# Side-chain replacements in a nanobody against an AfsR/SARP regulator

The target is an AfsR/SARP family transcriptional regulator from Mycobacterium ulcerans.

Target sequence, possibly a single domain: GRPYSAINELEELATEHPYHEPLWVPLITAYYVAERQLDALNACRQLTRSLAEDLGIAPGPTIRALQEQILRQEPPNVTEAAQLHAHRTIAALQKL

Starting nanobody, numbered sequentially along the chain: EVQLVESGGGLVQAGGSLRLSCVASGIDISDDALAWYRQPPGNERDWVATIDDDLTIYADSVKGRFTVSRDNAKNTLYLQMNSLEPEDTATYYCWDYDNQIWGQGTLVTVSS

Co-folded model of the target and the binder:
Amino acid sequence: GRPYSAINELEELATEHPYHEPLWVPLITAYYVAERQLDALNACRQLTRSLAEDLGIAPGPTIRALQEQILRQEPPNVTEAAQLHAHRTIAALQKL
Amino acid sequence: EVQLVESGGGLVQAGGSLRLSCVASGIDISDDALAWYRQPPGNERDWVATIDDDLTIYADSVKGRFTVSRDNAKNTLYLQMNSLEPEDTATYYCWDYDNQIWGQGTLVTVSS
């Protein structure tokens, strides 16, 4: 159950379900917590492009807030509790 | 070689204006997320503003006074700084998120 293992599974799920924002949120969060800021930004861009081109919609407010956080280049303002929550989210998704 | 080069810094009186430029060479920055940071003397580098496509965001301390923009034909990022205050004194750096590179910085000094 390390973050890198869950990232690969989330990437596969997001490829299979490209419009399902609830999958993209943990993927983008996992990139950000792992200090993979460019991967997190590119995931936001990929989802935004897919939603706009295929469905004519914009991403919801959770994705937009993550994008703005990444673009400010804030260090992960991740407390021990927030880090544990991210790991638990990844672990729960790995059981799917 | 890939470089970002800032220019336009200098000494300016409080209340004045200055426009910084960041010219990219060796890459095309038209589709990149680009940002300005500043490092006040003796302090850490702080985020100032970011532009990504049509999105522009600003630190609270500069909102309404600073405007980030780009000119893709000139491969250049700009920062227009108005109503300058002594607290804006810093070395200003540009950053390209997509290529993960910093410029070398340009010093802005705002005197009272």

Every structure and outcome described here is a computational prediction rather than a measurement.

## T50N, I57L and Y97L

The first candidate combines T50N and I57L in CDR2 with Y97L in CDR3, and ranks level with the starting design, which remains the baseline. Asparagine keeps threonine's hydrogen bond to the backbone of target L71, and L57 lies against target E68 and L71 as isoleucine does. L97 still touches L71 but gives up tyrosine's hydrogen bond and its reach to target L41 and Q73, at no evident net cost in this combination.

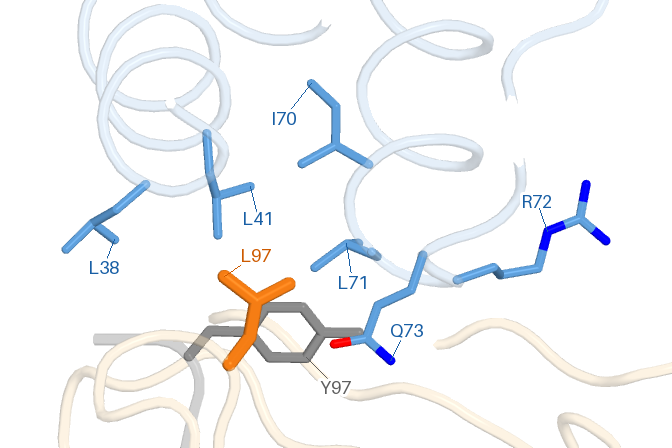
Y97L, with the old side chain in gray, the new one in orange, and target residues including L41, L71 and Q73 in blue. These views use one predicted model apiece and draw its polar contacts as dashes; the discussion ignores those that don't recur across predictions.

## D52W

With D52W in CDR2, predicted binding is weaker. The aspartate forms a salt bridge with target R45 and rests against target L71. Tryptophan removes that charge and adds considerable bulk, either of which could explain why this candidate has no reliable placement on the target.

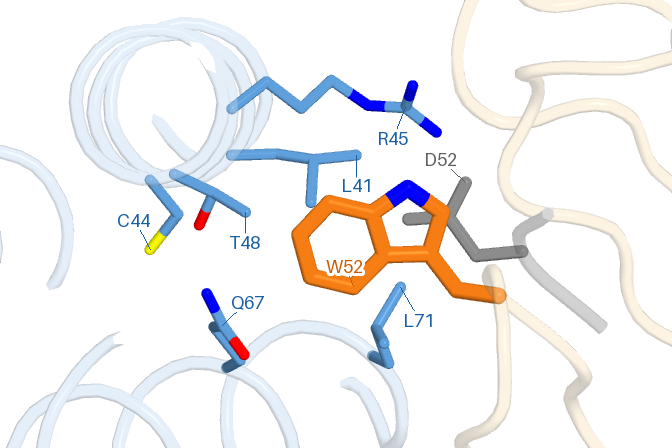
D52W beside target L41, R45, Q67 and L71.

## D98F and Q100K

Two CDR3 replacements, D98F and Q100K, together rank higher and become the baseline. Where D98 makes a salt bridge with target R45, F98 spreads over L38, L41, N42 and R45 of the target helix. An aromatic ring suits those leucines and the aliphatic stem of the arginine. K100 also settles against target L38, which glutamine only grazes.

Elsewhere, the backbone of binder D31 gains a hydrogen bond to R45 and binder D53 pairs with target R49, while binder T50 loses its hydrogen bond. Broader packing is a likely source of the gain, though the two replacements cannot be credited separately.

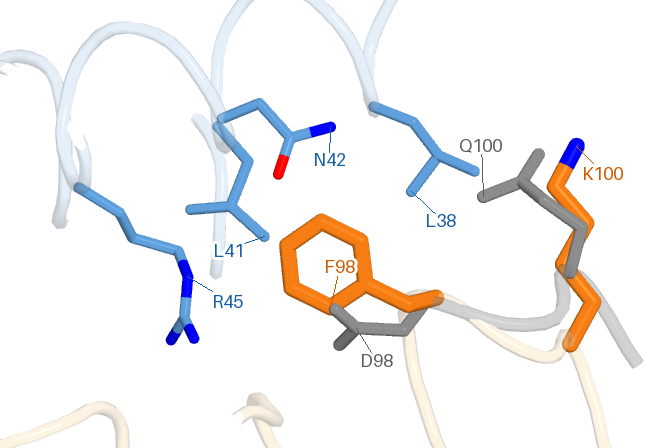
D98F and Q100K with target L38, L41, N42 and R45.

## Y58A and Y97L

Pairing Y58A in CDR2 with Y97L ranks far lower, and the complex becomes uncertain. In the baseline, binder Y58 makes a backbone hydrogen bond to target R72, while Y97 covers target L41 and L71 and bonds to the L71 backbone. Alanine could in principle keep a backbone bond, so the ring at 58 may help position it, but either replacement could be responsible.

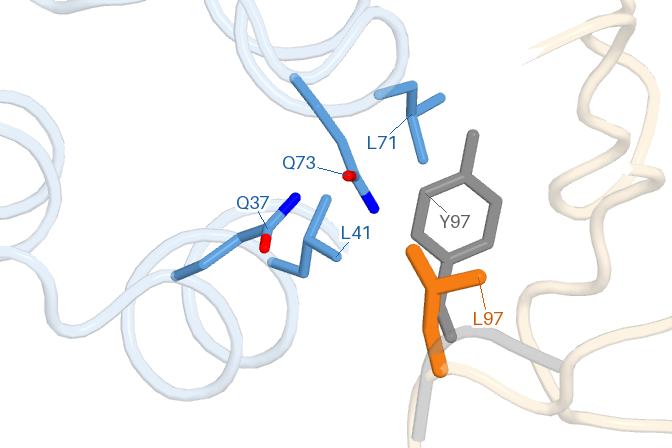
Y97L near target Q37, L41, L71 and Q73.

## F98V

Predicted binding is much weaker with F98V alone. The ring's contacts with target L38, L41, N42 and R45 give way to a model with no dependable docking. Valine is hydrophobic but short and branched close to the backbone, so it probably cannot span this stretch of helix.

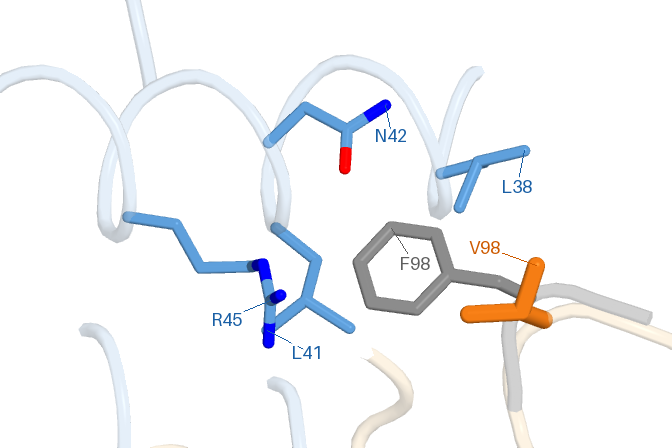
F98V facing target L38, L41, N42 and R45.

## I57E

The CDR2 replacement I57E drops the candidate far below the baseline. Isoleucine lies on target E68 and L71, whereas the glutamate variant finds no convincing position. A carboxylate between a like charge and a leucine would plausibly suffer both repulsion and loss of hydration.

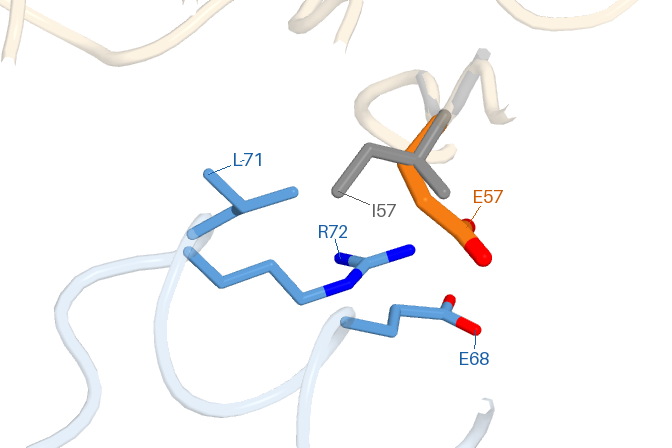
I57E laid onto the baseline pose, beside target E68, L71 and R72.

## Y97F

Y97F removes only a hydroxyl, and ranks lower. The ring stays on target L41 and L71 and also meets Q73, but the hydrogen bond to the L71 backbone is gone. That bond appears to be useful in this arrangement of the complex.

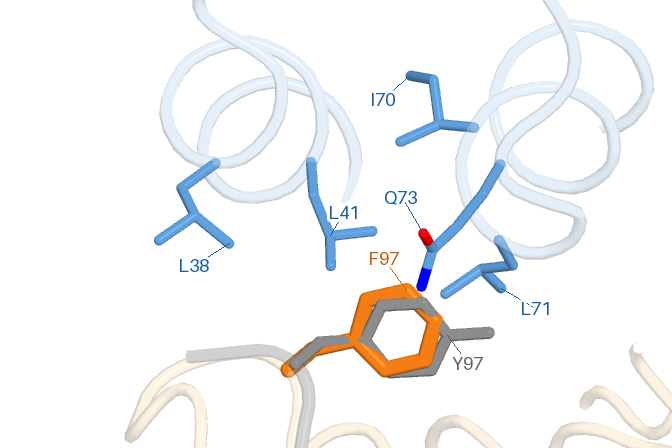
Y97F among target L41, I70, L71 and Q73.

## Y97R

Y97R makes predicted binding far weaker. Tyrosine's packing on target L41 and L71 and its bond to the L71 backbone have no clear successor, since the variant cannot be placed with confidence. Arginine can donate hydrogen bonds, but its charged tip is probably a poor match for the leucines.

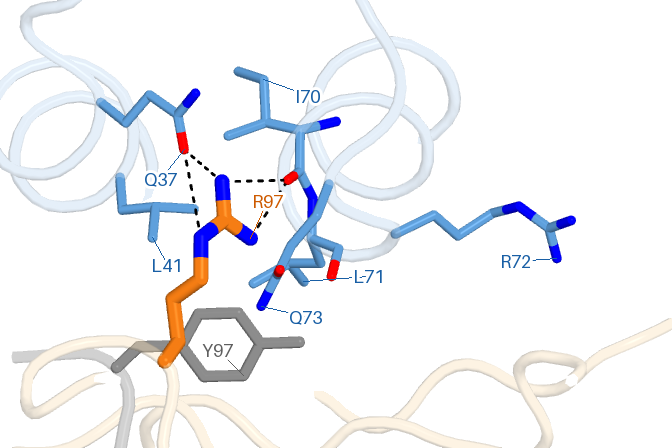
Y97R with target L41, L71, R72 and Q73.

## Y97F and F98D

The candidate carrying Y97F and F98D ranks lower. F97 touches target L71 and Q73 without tyrosine's hydrogen bond, and D98 trades broad helix packing for its original salt bridge to target R45. Binder T50 recovers its hydrogen bond, but the links from binder D31 to R45 and from binder D53 to target R49 disappear. The restored polar contacts seem not to cover these losses.

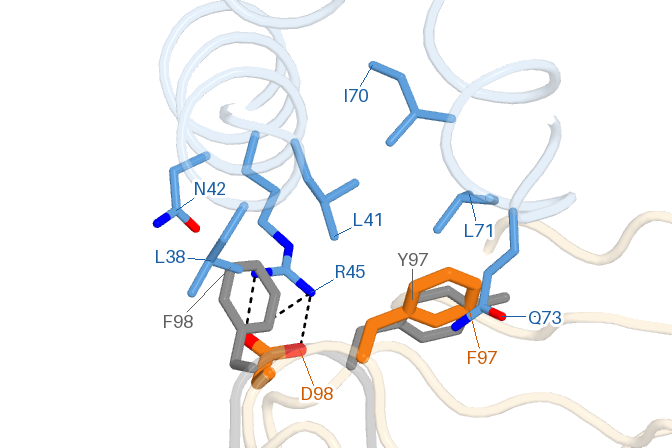
Y97F and F98D against target L38, L41, R45, L71 and Q73.

## A33K and D54N

With A33K in CDR1 and D54N in CDR2, predicted binding is much weaker, and no trustworthy complex emerges. Binder A33 sits just within reach of target L41, R45 and L71, so lysine may crowd the site and bring positive charge near R45. D54N also removes the charge behind a salt bridge to target R64. Either effect could contribute.

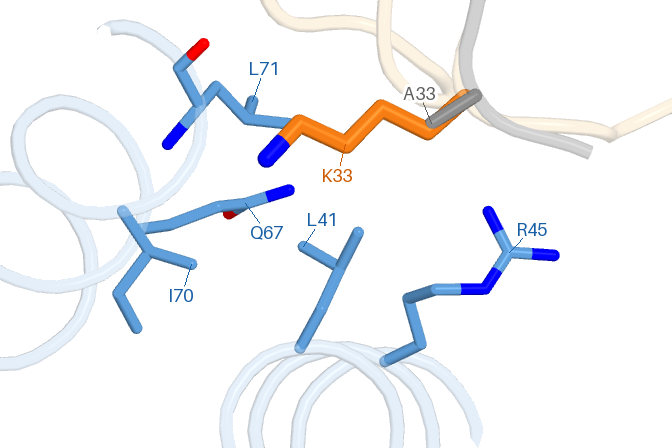
A33K laid onto the baseline pose, near target L41, R45 and L71.

## D52W alongside F98 and K100

D52W, now made in a binder carrying F98 and K100, ranks higher and joins the baseline. The aspartate's salt bridge to target R45 and hydrogen bond to Q67 are exchanged for indole packing across target L41, C44, R45, Q67 and L71. Binder D32 picks up a salt bridge to R45, while binder D53 loses its own to target R49.

The same replacement ranks lower in the starting design, so its value depends on the CDR3 changes. Perhaps they seat the nanobody so that the indole can lie across both helical segments.

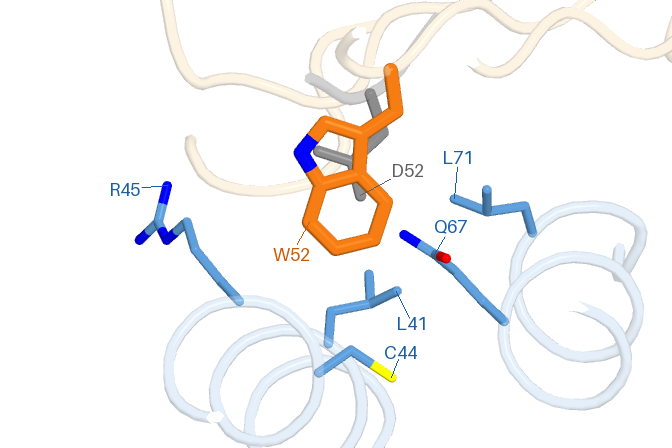
D52W with target L41, C44, R45, Q67 and L71.

## I57V, W95K and Y97L

Predicted binding is stronger when I57V is combined with W95K and Y97L in CDR3, and all three are carried forward. The nanobody shifts on the target. V57 lies on target L71 and R72 rather than E68 and L71, K95 has no persistent partner where tryptophan meets target P75, and L97 leaves target L41 and L71 for Q73.

In the new position, binder W47 reaches Q73, binder T50 regains its bond to the L71 backbone, and binder D53 takes over from D32 at target R45. A salt bridge from binder D31 to target R49 is lost, as is the contact of W52 with target C44. The benefit may come from the overall reseating, and no single replacement can claim it.

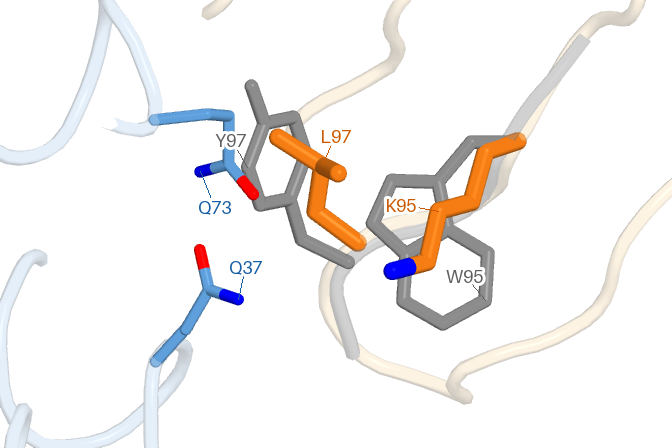
Y97L and W95K near target Q37 and Q73, with the old binder laid onto the new pose.

## T50D, L55P and L97F

Together, T50D, L55P and L97F rank far lower, leaving the docking unresolved. Binder T50 and L55 both rest on target L71, with T50 also bonding to its backbone, and L97 meets target Q73. Charge beside a leucine, a proline constraining CDR2 and a larger side chain at 97 are all possible causes.

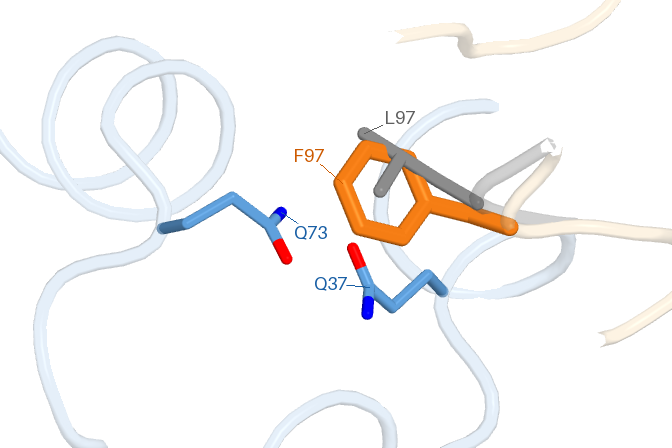
L97F laid onto the baseline pose, next to target Q37 and Q73.

## W52D and D53G

W52D with D53G gives much weaker predicted binding. D52 supplies the salt bridge to target R45 that G53 cannot make and still touches L71, but the indole's coverage of target L41 and Q67 is lost. Binder K100 also releases target E35. A salt bridge to R45 is apparently not enough, though added flexibility from glycine may share the blame with lost packing.

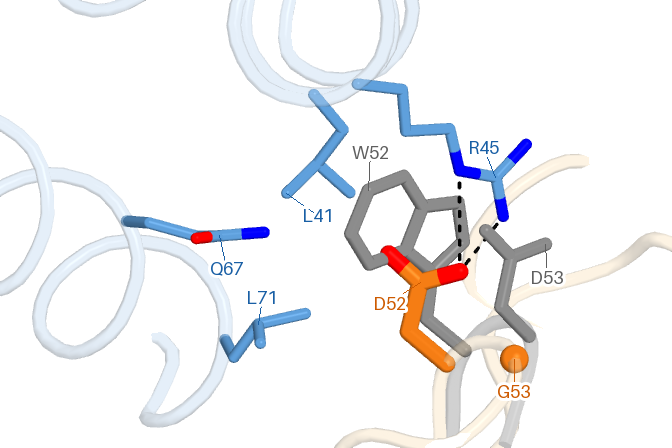
W52D and D53G beside target L41, R45, Q67 and L71.

## K95W

Restoring tryptophan through K95W ranks far lower. Lysine has no lasting target contact, and tryptophan only brushes target Q73. Binder F98 loses its packing on target Q37 and K100 its packing on target E35, which hints at an indirect effect on CDR3. The contacts do not explain so large a drop.

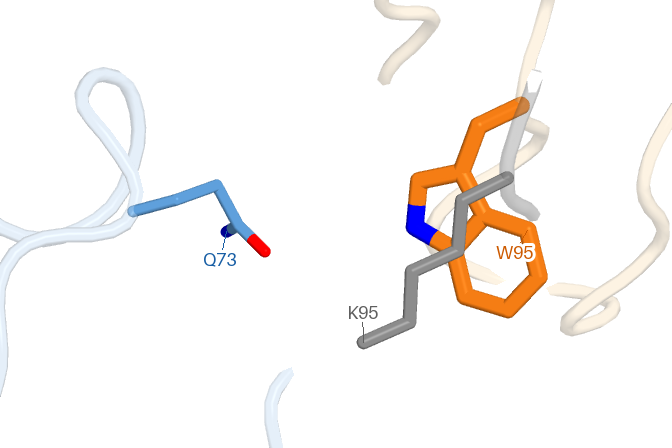
K95W near target Q73.

## A33W, W52S and F98Y

Predicted binding falls steeply with A33W, W52S and F98Y, and the model offers no reliable interface. A33W puts bulk where alanine only skims target L41. W52S removes the ring covering target L41, R45, Q67 and L71, and F98Y adds a hydroxyl to the ring on target Q37, L38 and L41. Their individual costs cannot be separated.

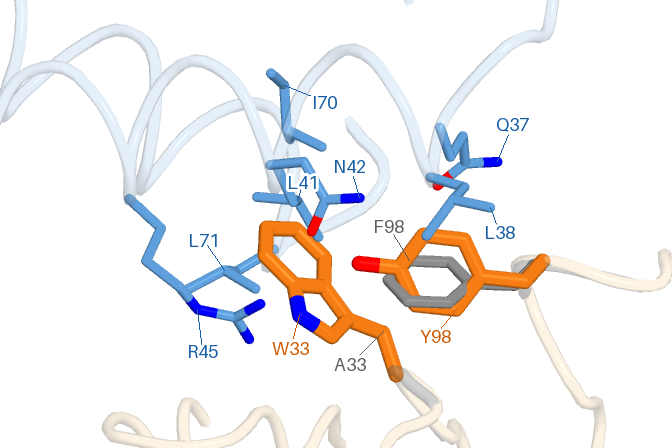
F98Y and A33W laid onto the baseline pose, with target L38, L41, R45 and L71.

## L55Y and K95W

Combining L55Y with K95W leaves the ranking essentially unchanged, so the baseline keeps L55 and K95. Y55 extends from target L71 to Q67, W95 now hydrogen-bonds to target Q73, and binder L97 gains contact with target Q37. Since K95W alone ranks far lower, tyrosine seems to compensate for it, although that does not show that L55Y would help on its own.

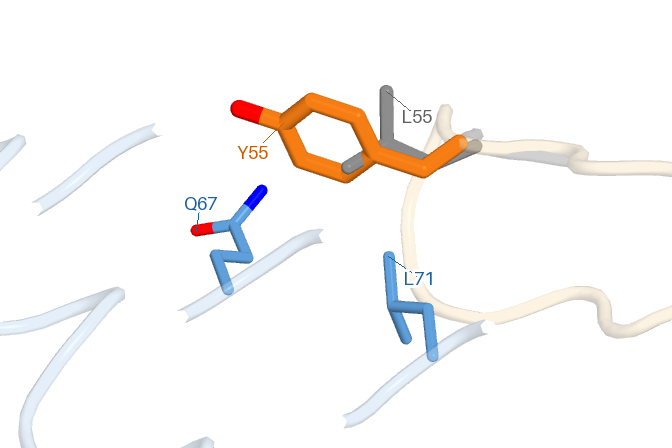
L55Y beside target Q67 and L71.

## L97D and F98Y

This candidate, with L97D and F98Y, ranks far below the baseline. D97 swaps packing on target Q73 for a hydrogen bond. Y98 stays on target L38 and L41 and bonds to N42 and R45, but leaves Q37, and binder K100 loses its hold on target E35. The new hydrogen bonds may not repay the lost contacts and the cost of taking polar groups out of water.

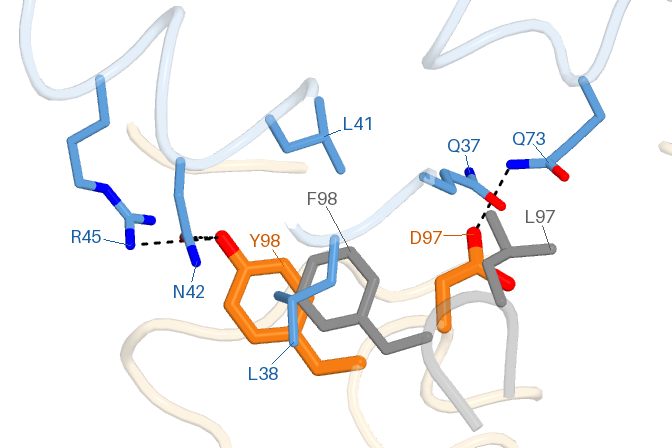
F98Y and L97D with target Q37, L38, L41, N42, R45 and Q73.

## The resulting design and what the target wants

The best design carries D52W, I57V, W95K, Y97L, D98F and Q100K. It ranks far higher than the start, and its interface is predicted with confidence.

Final sequence: EVQLVESGGGLVQAGGSLRLSCVASGIDISDDALAWYRQPPGNERDWVATIWDDLTVYADSVKGRFTVSRDNAKNTLYLQMNSLEPEDTATYYCKDLFNKIWGQGTLVTVSS

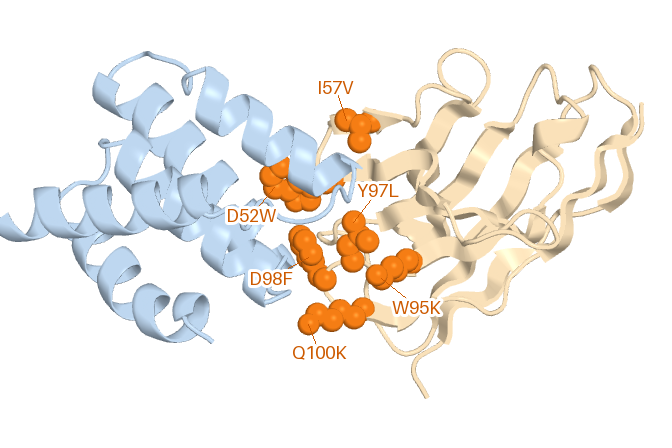
The whole final complex, with the target in pale blue, the binder in pale orange and the side chains that differ from the start as orange spheres.

The predictions favor broad aromatic packing over the target's helical leucines, L38, L41 and L71. Binder F98 covers target Q37, L38 and L41, while W52 spans L41, R45, Q67 and L71, an advantage seen only with F98 and K100 present. Binder T50, L55 and V57 surround L71 with uncharged side chains, and T50 also bonds to its backbone.

Around that core, the favored model has an acidic partner for target R45 in binder D53, and a hydrogen bond from binder K100 to the backbone of target E35. Binder Y37, W47, Y58 and L97 hold the target's R72 and Q73 edge. Position 97 depends on context: tyrosine outranks phenylalanine and arginine before the nanobody shifts, while leucine serves alongside V57 and K95. With L55 present, lysine is strongly preferred to tryptophan at 95 despite having no steady target contact.

The predictions argue against valine at 98 and glutamate at 57. On the less direct evidence of combined replacements, they also discourage bulk at 33, small residues at 52 once the core is established, and aspartate at 50 or 97. Added hydrogen bonds or salt bridges are no assurance of stronger predicted binding when packing is lost to make them.